Designing a minibinder for a Chloroflexota GTP-binding protein

The target is a GTP-binding protein from Chloroflexota: MNSAIAEKVTGFVMLVGNSAVGKTAIPKVLDLISRGEKPDQQFLSGIRKTNTLEYEYLTTQQLIGNTNYTVTMQFLVPPGQKKTEGDPNGRSFEEVMDIFRPTIHRLDVVLFTYDMTSRESFHDLVYWVDGVGDLLNDASHFILLGTHLDREDALDITRAEIDERLEYLAAKMKSMRPSWKGNFSRLEVSNLTGENLDSLLFYLAGSVISSRKMLP

The starting binder is: SPLRRLRRLAAQVLGRKVSKSGKSKFDRALERVERAIVRALRSTRSRRLRRALRRHLRRIRRARRRGGVTEAYKALAGIIFKTGEEVEEELER

The predicted pose of the binder on its target:
């Protein structure tokens, strides 16, 4: 079989959200998924929780329509701690963003991450939207990402509440940037069981492609 | 890969504050970044990527010589963001 030449796309993905919502694990488990592997308890227990900036990247193949894409996603995970919560040995979200703001030309996708068992992390999402607002462009895409889907006994946030919050945050984004043309999607995942991680990988890669086609 | 390790190291160094007593530790961290750039240069064939890596190396060395923490942070941010863009160019080759 003769291989088609893949169209190459590279984009920046940022994960924001409160500390301990599991956002640091997401790029690592997606890297496993992109290689056909699955996370397990041992892999997750080995992921060091940090209150610092994290960087990961992965490359995956996507067939969309008749076009094969090689999508490289560069993940930036700023700290989930706010200025007032500061770790004396680390930087707050605001401090990191102040350093990056002059260098960041573009964010293709932002994952607004909350813990489905934590109403505080869900309530705080407006803070994170505000925090990245001036770094966005018209083609930026967003995913409202709920974690800990496996915690059926502790889920505290309903589908209706998620839909309402998505509408509110999308309206807020449109207010901050009226020319915005991107998407705001939602997805809920479990890093522990792997549920919906393959869907997340697909949505992320598709969103990077879409963002880069809208504004090359 | 050496480029992945370089960017991870740059992010770790960028994410930490420098205390008054921690300047020598910060310089040692920058030295590790410098060595990571040299290692990436040894494994990289792309002329454009090598040119970018040499530019980052000069910026880190300058920041170390001058003791400029702000200049160092700007160089580290460049390694994360600009080297990422240069990965795209590598893939085109």
């Amino acid at each position: 079989m003769n291989s088609a030449i893949a169209e190459k796309v590279t984009g920046f993905v940022m994960l924001v959200g409160n500390s301990a919502v599991g956002k640091t694990a997401i790029p690592k488990v997606l890297d496993l998924i992109s290689r056909g592997e699955k996370p397990d308890q041992q892999f997750l227990s080995g992921i060091r929780k940090t209150n610092t900036l994290e960087y990961e990247y992965l490359t995956t193949q996507q067939l969309i329509g008749n076009t094969n894409y090689t999508v490289t996603m560069q993940f930036l995970v700023p700290p989930g701690q706010k200025k007032t919560e500061g770790d004396p040995n680390g930087r707050s979200f605001e401090e990191v963003m102040d350093i990056f703001r002059p260098t960041i030309h573009r964010l293709d996708v932002v994952l607004f991450t909350y813990d489905m068992t934590s109403r505080e992390s869900f309530h705080d999402l407006v803070y994170w939207v505000d925090g990245v607002g001036d770094l966005l462009n018209d083609a930026s895409h967003f995913i409202l990402l709920g974690t800990h889907l496996d915690r059926e006994d502790a889920l505290d946030i309903t589908r209706a509440e998620i839909d309402e919050r998505l509408e509110y945050l999308a309206a807020k984004m449109k207010s901050m940037r009226p020319s915005w043309k991107g998407n705001f999607s939602r997805l809920e995942v479990s890093n522990l069981t792997g549920e919906n991680l393959d869907s997340l990988l697909f949505y992320l890669a598709g969103s990077v492609i879409s963002s880069r086609k809208m504004l090359p | 890969s050496p480029l992945r390790r370089l960017r991870r190291l740059a992010a770790q160094v960028l994410g930490r504050k420098v205390s008054k007593s921690g300047k020598s530790k910060f310089d040692r961290a920058l030295e590790r970044v410098e060595r990571a750039i040299v290692r990436a240069l040894r494994s990289t064939r792309s002329r454009r990527l090598r040119r970018a890596l040499r530019r980052h190396l000069r910026r880190i060395r300058r920041a170390r010589r001058r003791g400029g923490v702000t200049e160092a942070y700007k160089a580290l941010a460049g390694i994360i963001f600009k080297t990422g863009e240069e990965v795209e160019e590598e893939l085109e080759r």

All structures and binding effects here are computed rather than measured, and they may be mistaken.

1. Changing the binder's phenylalanine 81 to arginine is strongly disfavored by the calculation. In the starting design, Phe81 projects from helix 4 onto the target's Phe12, Thr103 and Ile104. With arginine there, the binder cannot be placed reliably, probably because this largely nonpolar patch is a poor home for a charge.

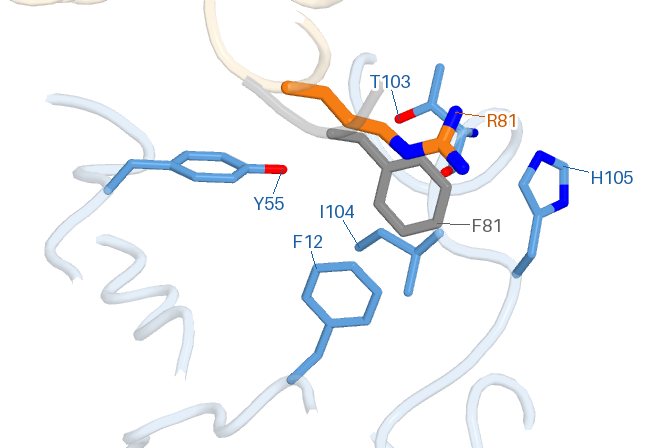
Phenylalanine 81 to arginine near target Phe12, Thr103 and Ile104, with the old side chain gray, the new one orange and target residues blue. In every panel, a dashed line is a polar contact in that particular model; the description keeps to bonds found in a majority of the models.

2. Glutamate 85 to arginine leaves computed binding about the same. Glu85, on helix 4, only grazes the target's His105, and arginine finds no lasting partner, so there seems to be little here for a charge reversal to disturb. The starting design remains the incumbent, the best so far.

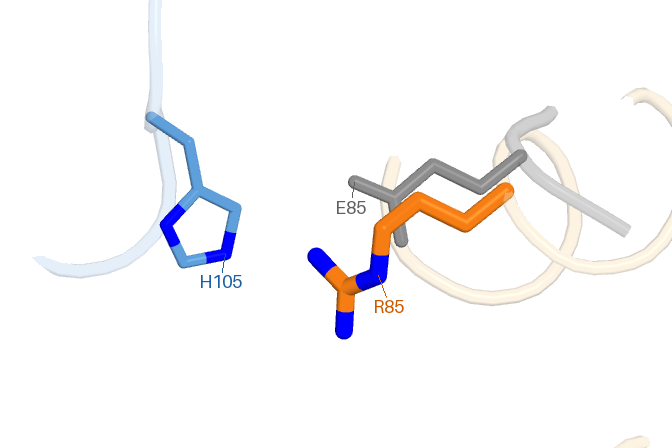
Glutamate 85 to arginine, beside target His105.

3. A variant combining lysine 17 to glutamine with glutamate 92 to lysine is predicted to bind far worse. Both are loop residues. Lys17 lies against the target's Gly90 and Arg91 and forms a salt bridge with its Glu95, while Glu92 just reaches target Lys8. The variant's placement is uncertain. Losing the salt bridge or bringing two lysines together could each hurt, and this pair does not separate them.

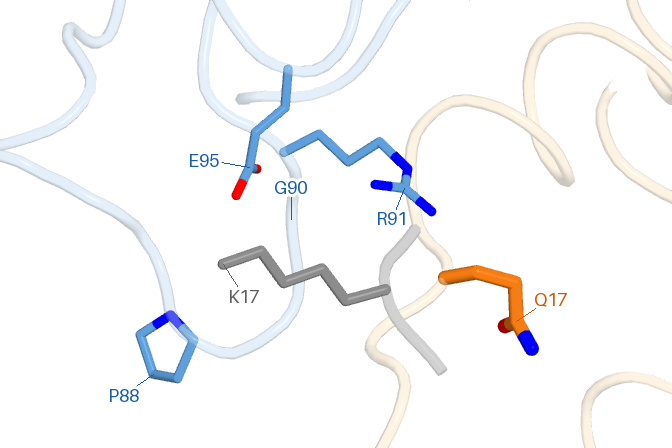
Lysine 17 to glutamine near target Gly90, Arg91 and Glu95, with the variant laid onto the earlier design's pose.

4. Glutamine 12 to tyrosine is predicted to be tolerated, with no real gain. Either side chain at this helix 1 position merely brushes the target's Leu53, so the ring apparently finds no extra surface to cover. Elsewhere, binder Ile80 loses contact with target Tyr55. The substitution is not kept.

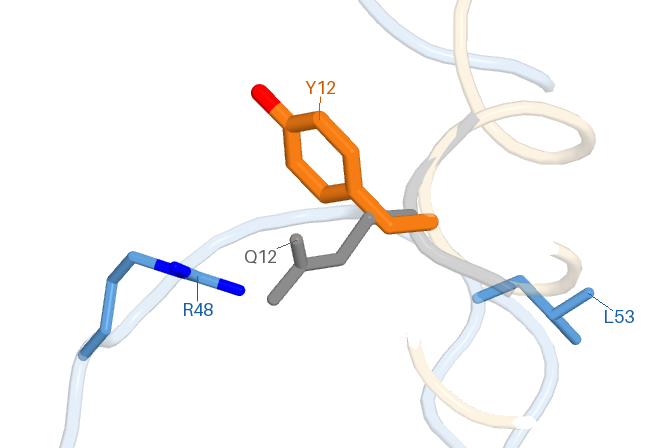
Glutamine 12 to tyrosine, with target Arg48 and Leu53.

5. With lysine 17 to leucine and isoleucine 80 to arginine, computed binding goes down sharply. Leucine cannot reproduce the salt bridge from Lys17 to target Glu95, and arginine puts a charge on helix 4 where Ile80 rests against the target's Tyr55 and Phe100. No dependable binding arrangement emerges, and either substitution could be responsible.

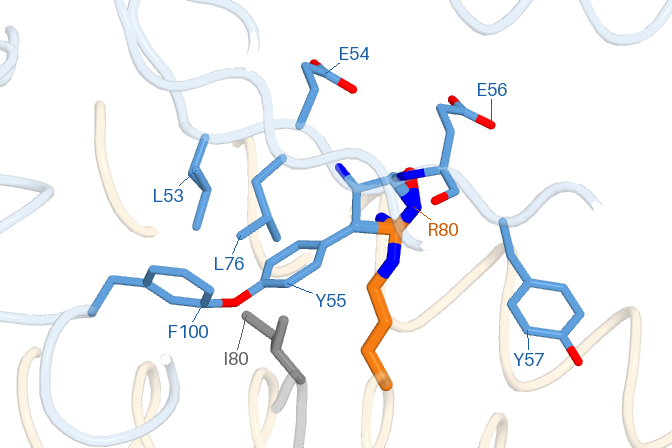
Isoleucine 80 to arginine, among target residues including Tyr55, Leu76 and Phe100.

6. Valine 87 to lysine is favored by the calculation. Neither side chain, in the loop after helix 4, keeps a steady hold on the target, so direct contacts do not explain the gain. Elsewhere, binder Lys17 gains a backbone hydrogen bond with target Asn89, binder Glu85 settles against target Phe12, and binder Glu88 leaves target Thr10. This variant becomes the incumbent.

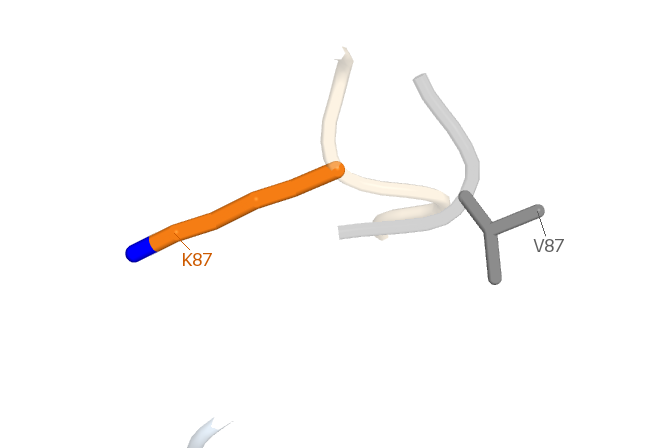
Valine 87 to lysine, with no target residue close enough to draw.

7. Isoleucine 80 to arginine, now on its own, is predicted to be very damaging. Arginine still lies against the target's Tyr55, as isoleucine does, but the binder shifts. On helix 1, Arg4 and Arg7 lose their packing against target Tyr57 and Tyr55, and Arg8 loses its salt bridge to target Glu56. New contacts made by binder Lys17 and Phe81 do not compensate. The likely reading is that a long, charged side chain fits here only by displacing other parts of the interface.

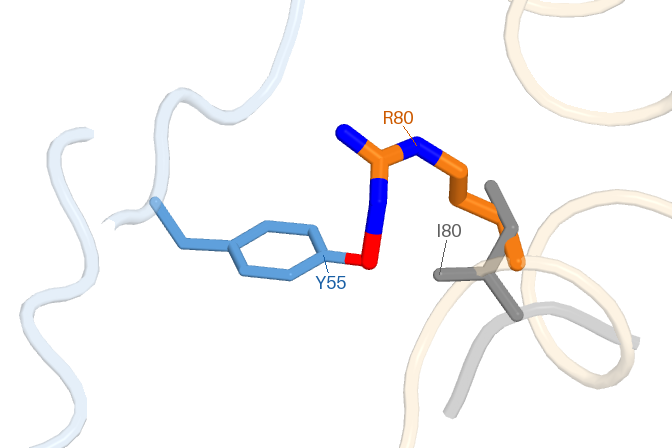
Isoleucine 80 to arginine beside target Tyr55, with the old binder laid onto the new pose.

8. Glutamate 85 to arginine, tried again with Lys87 present, is predicted to bind worse. In this incumbent Glu85 leans on the target's Phe12. Arginine gives up that contact, and the hydrogen bond from the binder's Gly84 backbone to target Gln74 also disappears. A substitution that was neutral earlier may matter now because this end of helix 4 sits differently on the target.

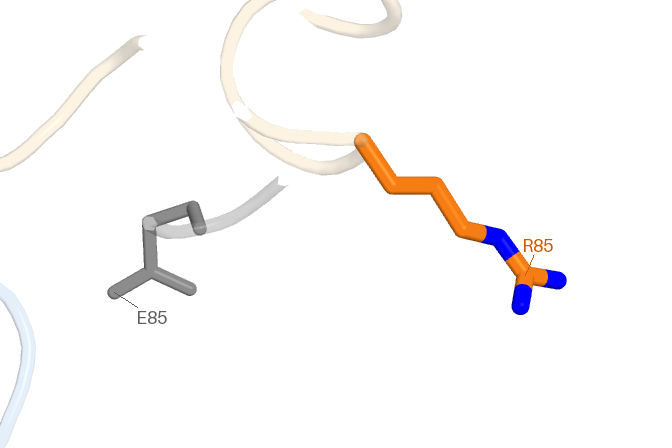
Glutamate 85 to arginine, with the old binder laid onto the new pose and no target residue near enough to draw.

9. The calculation strongly disfavors arginine 16 to aspartate. This loop residue makes only glancing contact with the target's Asn89 and Arg91, yet the variant has no reliable docked position. Such light contacts do not account for the loss, though a short, negative side chain might unsettle the loop that also carries the binder's Lys17.

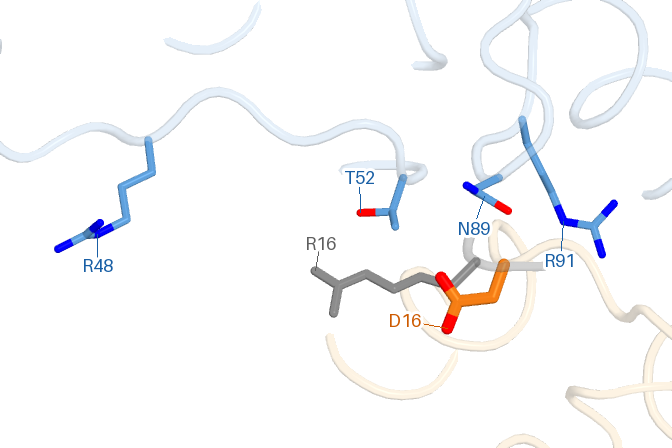
Arginine 16 to aspartate, near target Arg48, Thr52, Asn89 and Arg91.

10. Computed binding holds roughly level with phenylalanine 81 to leucine. Leucine reaches the same target residues as the ring it replaces: Phe12, Leu76, Phe100, Thr103 and Ile104. Elsewhere, binder Arg16 engages target Asn89, while binder Leu14 and Glu85 lose some packing. Set beside variant 1, this suggests that the patch needs a sizable nonpolar group, which need not be aromatic. The incumbent keeps Phe81.

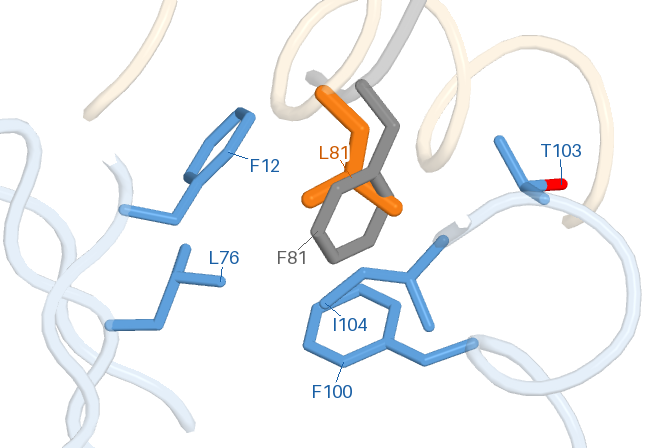
Phenylalanine 81 to leucine, with target Phe12, Leu76, Phe100, Thr103 and Ile104.

11. Arginine 7 to phenylalanine is predicted to bind about as well as the incumbent. Arg7, on helix 1, lies along the target's Tyr55 and hydrogen bonds to both it and Gln74. Phenylalanine preserves only the packing. Binder Lys87 now bonds to target Gln74 and binder Leu91 meets target Tyr57 and Thr72, while binder Gly84 and Glu85 lose their contacts. The gains and losses may cancel, and Arg7 stays.

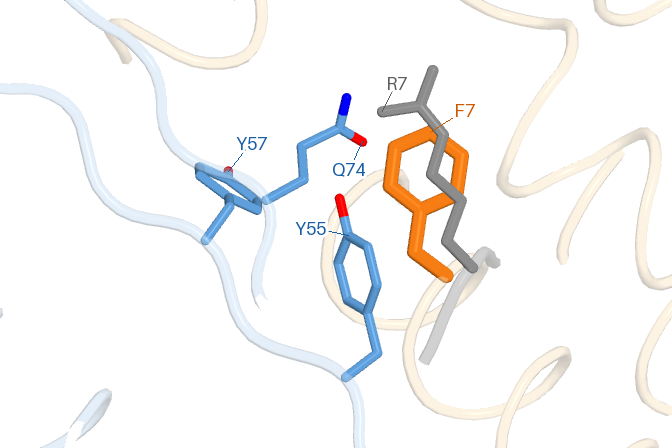
Arginine 7 to phenylalanine, beside target Tyr55, Tyr57 and Gln74.

12. Together, leucine 14 to isoleucine and lysine 17 to glutamine are predicted to be tolerated, with little change. On helix 1, isoleucine retains leucine's contacts with the target's Leu53, Ile99 and Phe100 and its backbone hydrogen bond to Arg91. Gln17 rests on target Gly90, giving up lysine's contacts with Asn89 and Arg91 and the salt bridge to Glu95. That bridge appears dispensable here, so its loss alone is a doubtful explanation for variant 3. Neither substitution is carried forward.

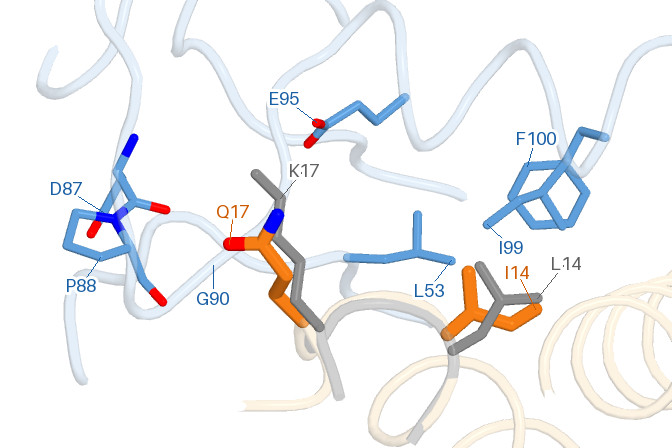
Leucine 14 to isoleucine and lysine 17 to glutamine, with target residues including Leu53, Gly90, Glu95, Ile99 and Phe100.

13. Computed binding goes up with tyrosine 73 to leucine. Tyr73, on helix 4, presses against the target's Arg91 and hydrogen bonds to it. Leucine cannot make that bond, but it keeps the packing and also reaches target Ile99, so a compact nonpolar side chain may fit better. Binder Lys17 adds packing against target Asn89, while binder Gly84 and Glu85 let go of target Gln74 and Phe12. The new incumbent carries Leu73 and Lys87.

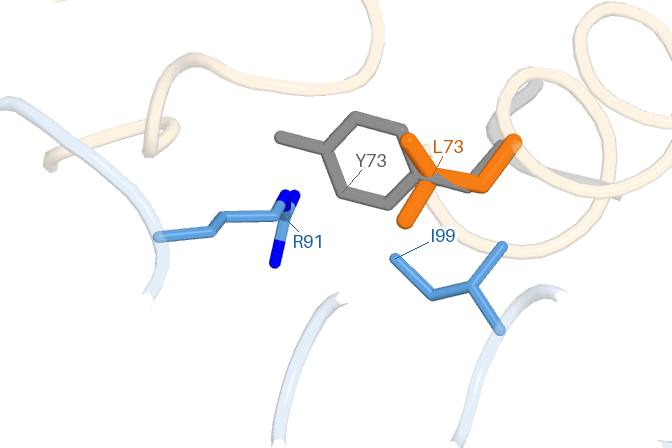
Tyrosine 73 to leucine, next to target Arg91 and Ile99.

14. Pairing arginine 7 to alanine with alanine 11 to leucine is predicted to be severely damaging. On helix 1, the first substitution removes the side chain that contacts the target's Tyr55 and Gln74, and the second adds bulk where Ala11 sits against target Leu53. The variant cannot be docked with confidence. Lost packing, crowding or both could be the cause.

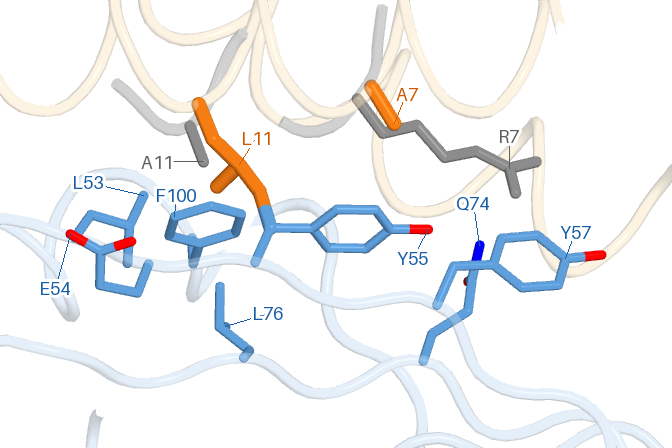
Arginine 7 to alanine and alanine 11 to leucine, near target residues including Leu53, Tyr55 and Gln74.

15. The calculation is essentially indifferent to arginine 65 to lysine. This helix 3 position keeps its positive charge and has no persistent contact with the target in either form. The incumbent is unchanged.

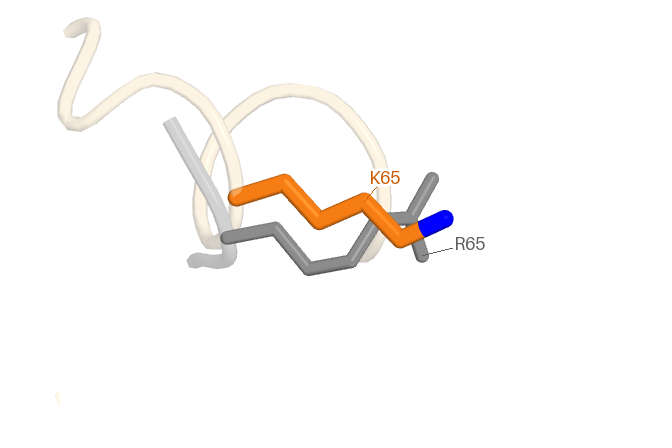
Arginine 65 to lysine, with no target residue within drawing range.

16. Histidine 56 to tyrosine plus glutamate 89 to aspartate is predicted to be advantageous. Position 56, on helix 3, has no stable target contact before or after, and shortening loop residue 89 removes only a faint touch on target Lys8. Elsewhere, binder Gly84 regains its backbone hydrogen bond to target Gln74, and binder Glu85 returns to target Phe12 and forms a salt bridge with Arg212. Binder Arg7 and Lys17 lose their bonds to target Gln74 and Glu95, respectively. The benefit looks indirect and cannot be assigned to either substitution. Both join the incumbent.

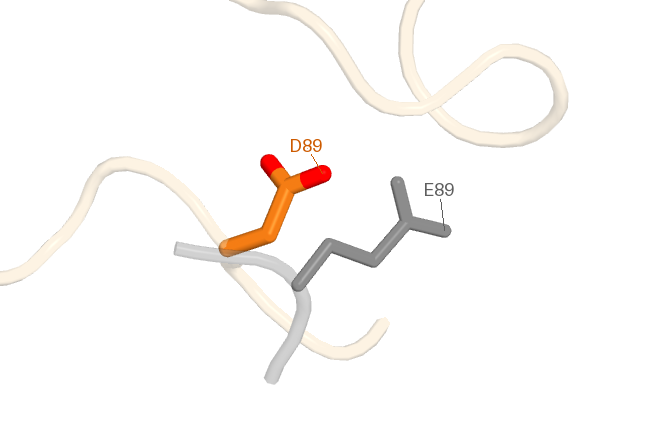
Glutamate 89 to aspartate, with no target residue close enough to show.

17. With threonine 83 to aspartate, the design is predicted to bind worse. Neither residue engages the target steadily, but their neighbors on helix 4 rearrange. Ala77 and Ile80 gain contact with target Phe100, while Ile80 loses target Leu76, Phe81 loses target Thr103, and Gly84 loses its bond to target Gln74. Aspartate is generally a poor helix former, and it may disturb how this helix sits. Thr83 stays.

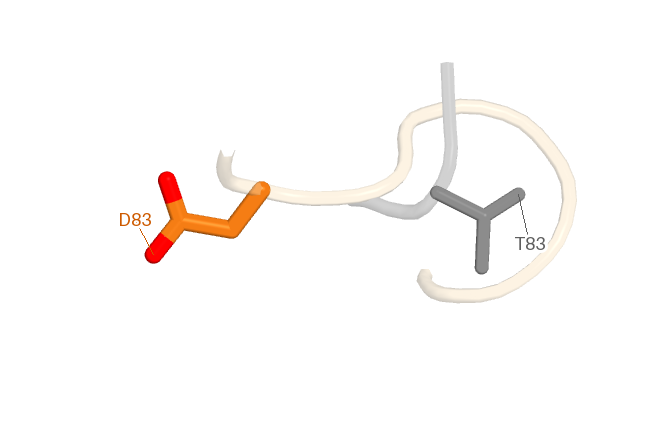
Threonine 83 to aspartate, with the old binder laid onto the new pose and no target residue near enough to show.

The best design overall is variant 16, which carries histidine 56 to tyrosine, tyrosine 73 to leucine, valine 87 to lysine and glutamate 89 to aspartate. It is predicted to bind far better than the starting design, and its interface is modelled with confidence.

Its sequence is: SPLRRLRRLAAQVLGRKVSKSGKSKFDRALERVERAIVRALRSTRSRRLRRALRRYLRRIRRARRRGGVTEALKALAGIIFKTGEEKEDELER

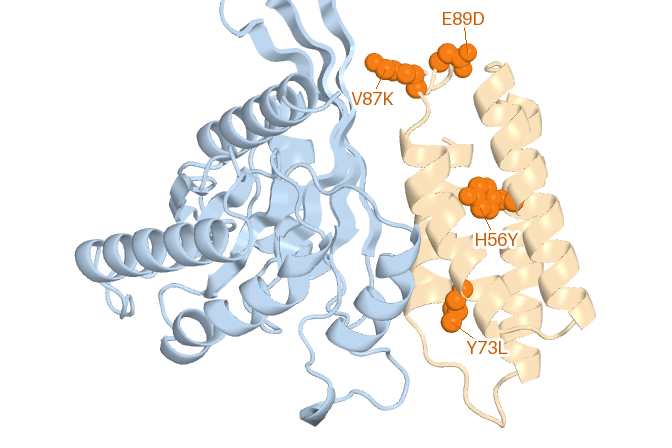
The whole final complex, with the target pale blue, the binder pale orange and the side chains that differ from the start as orange spheres.

Against this target, the predictions favor a nonpolar center built from binder helices 1 and 4. Position 81 suits phenylalanine or leucine, which cover the target's Phe12, Leu76, Phe100, Thr103 and Ile104. Binder Ile80 covers target Tyr55 and Leu76, and leucine or isoleucine at position 14 meets target Leu53, Ile99 and Phe100. At position 73, beside target Arg91 and Ile99, leucine is favored over tyrosine.

Around that center, the favored design has a large side chain at position 7 against target Tyr55, where arginine and phenylalanine fare similarly, and a small alanine at position 11. Binder Arg4 rests on target Tyr57, binder Arg8 and Glu85 pair with target Glu56 and Arg212, and the backbone of binder residues 14 to 17 hydrogen bonds to the target's loop at Asn89 and Arg91. Positions without steady contacts also matter, since the calculation favors Lys87 and the combination of Tyr56 with Asp89.

The predictions argue against arginine at binder position 80 or 81, aspartate at 16 or 83, and arginine at 85 once the glutamate there engages the target. They also disfavor combining Ala7 with Leu11, or Gln17 with Lys92, although the individual effects within those pairs remain unresolved.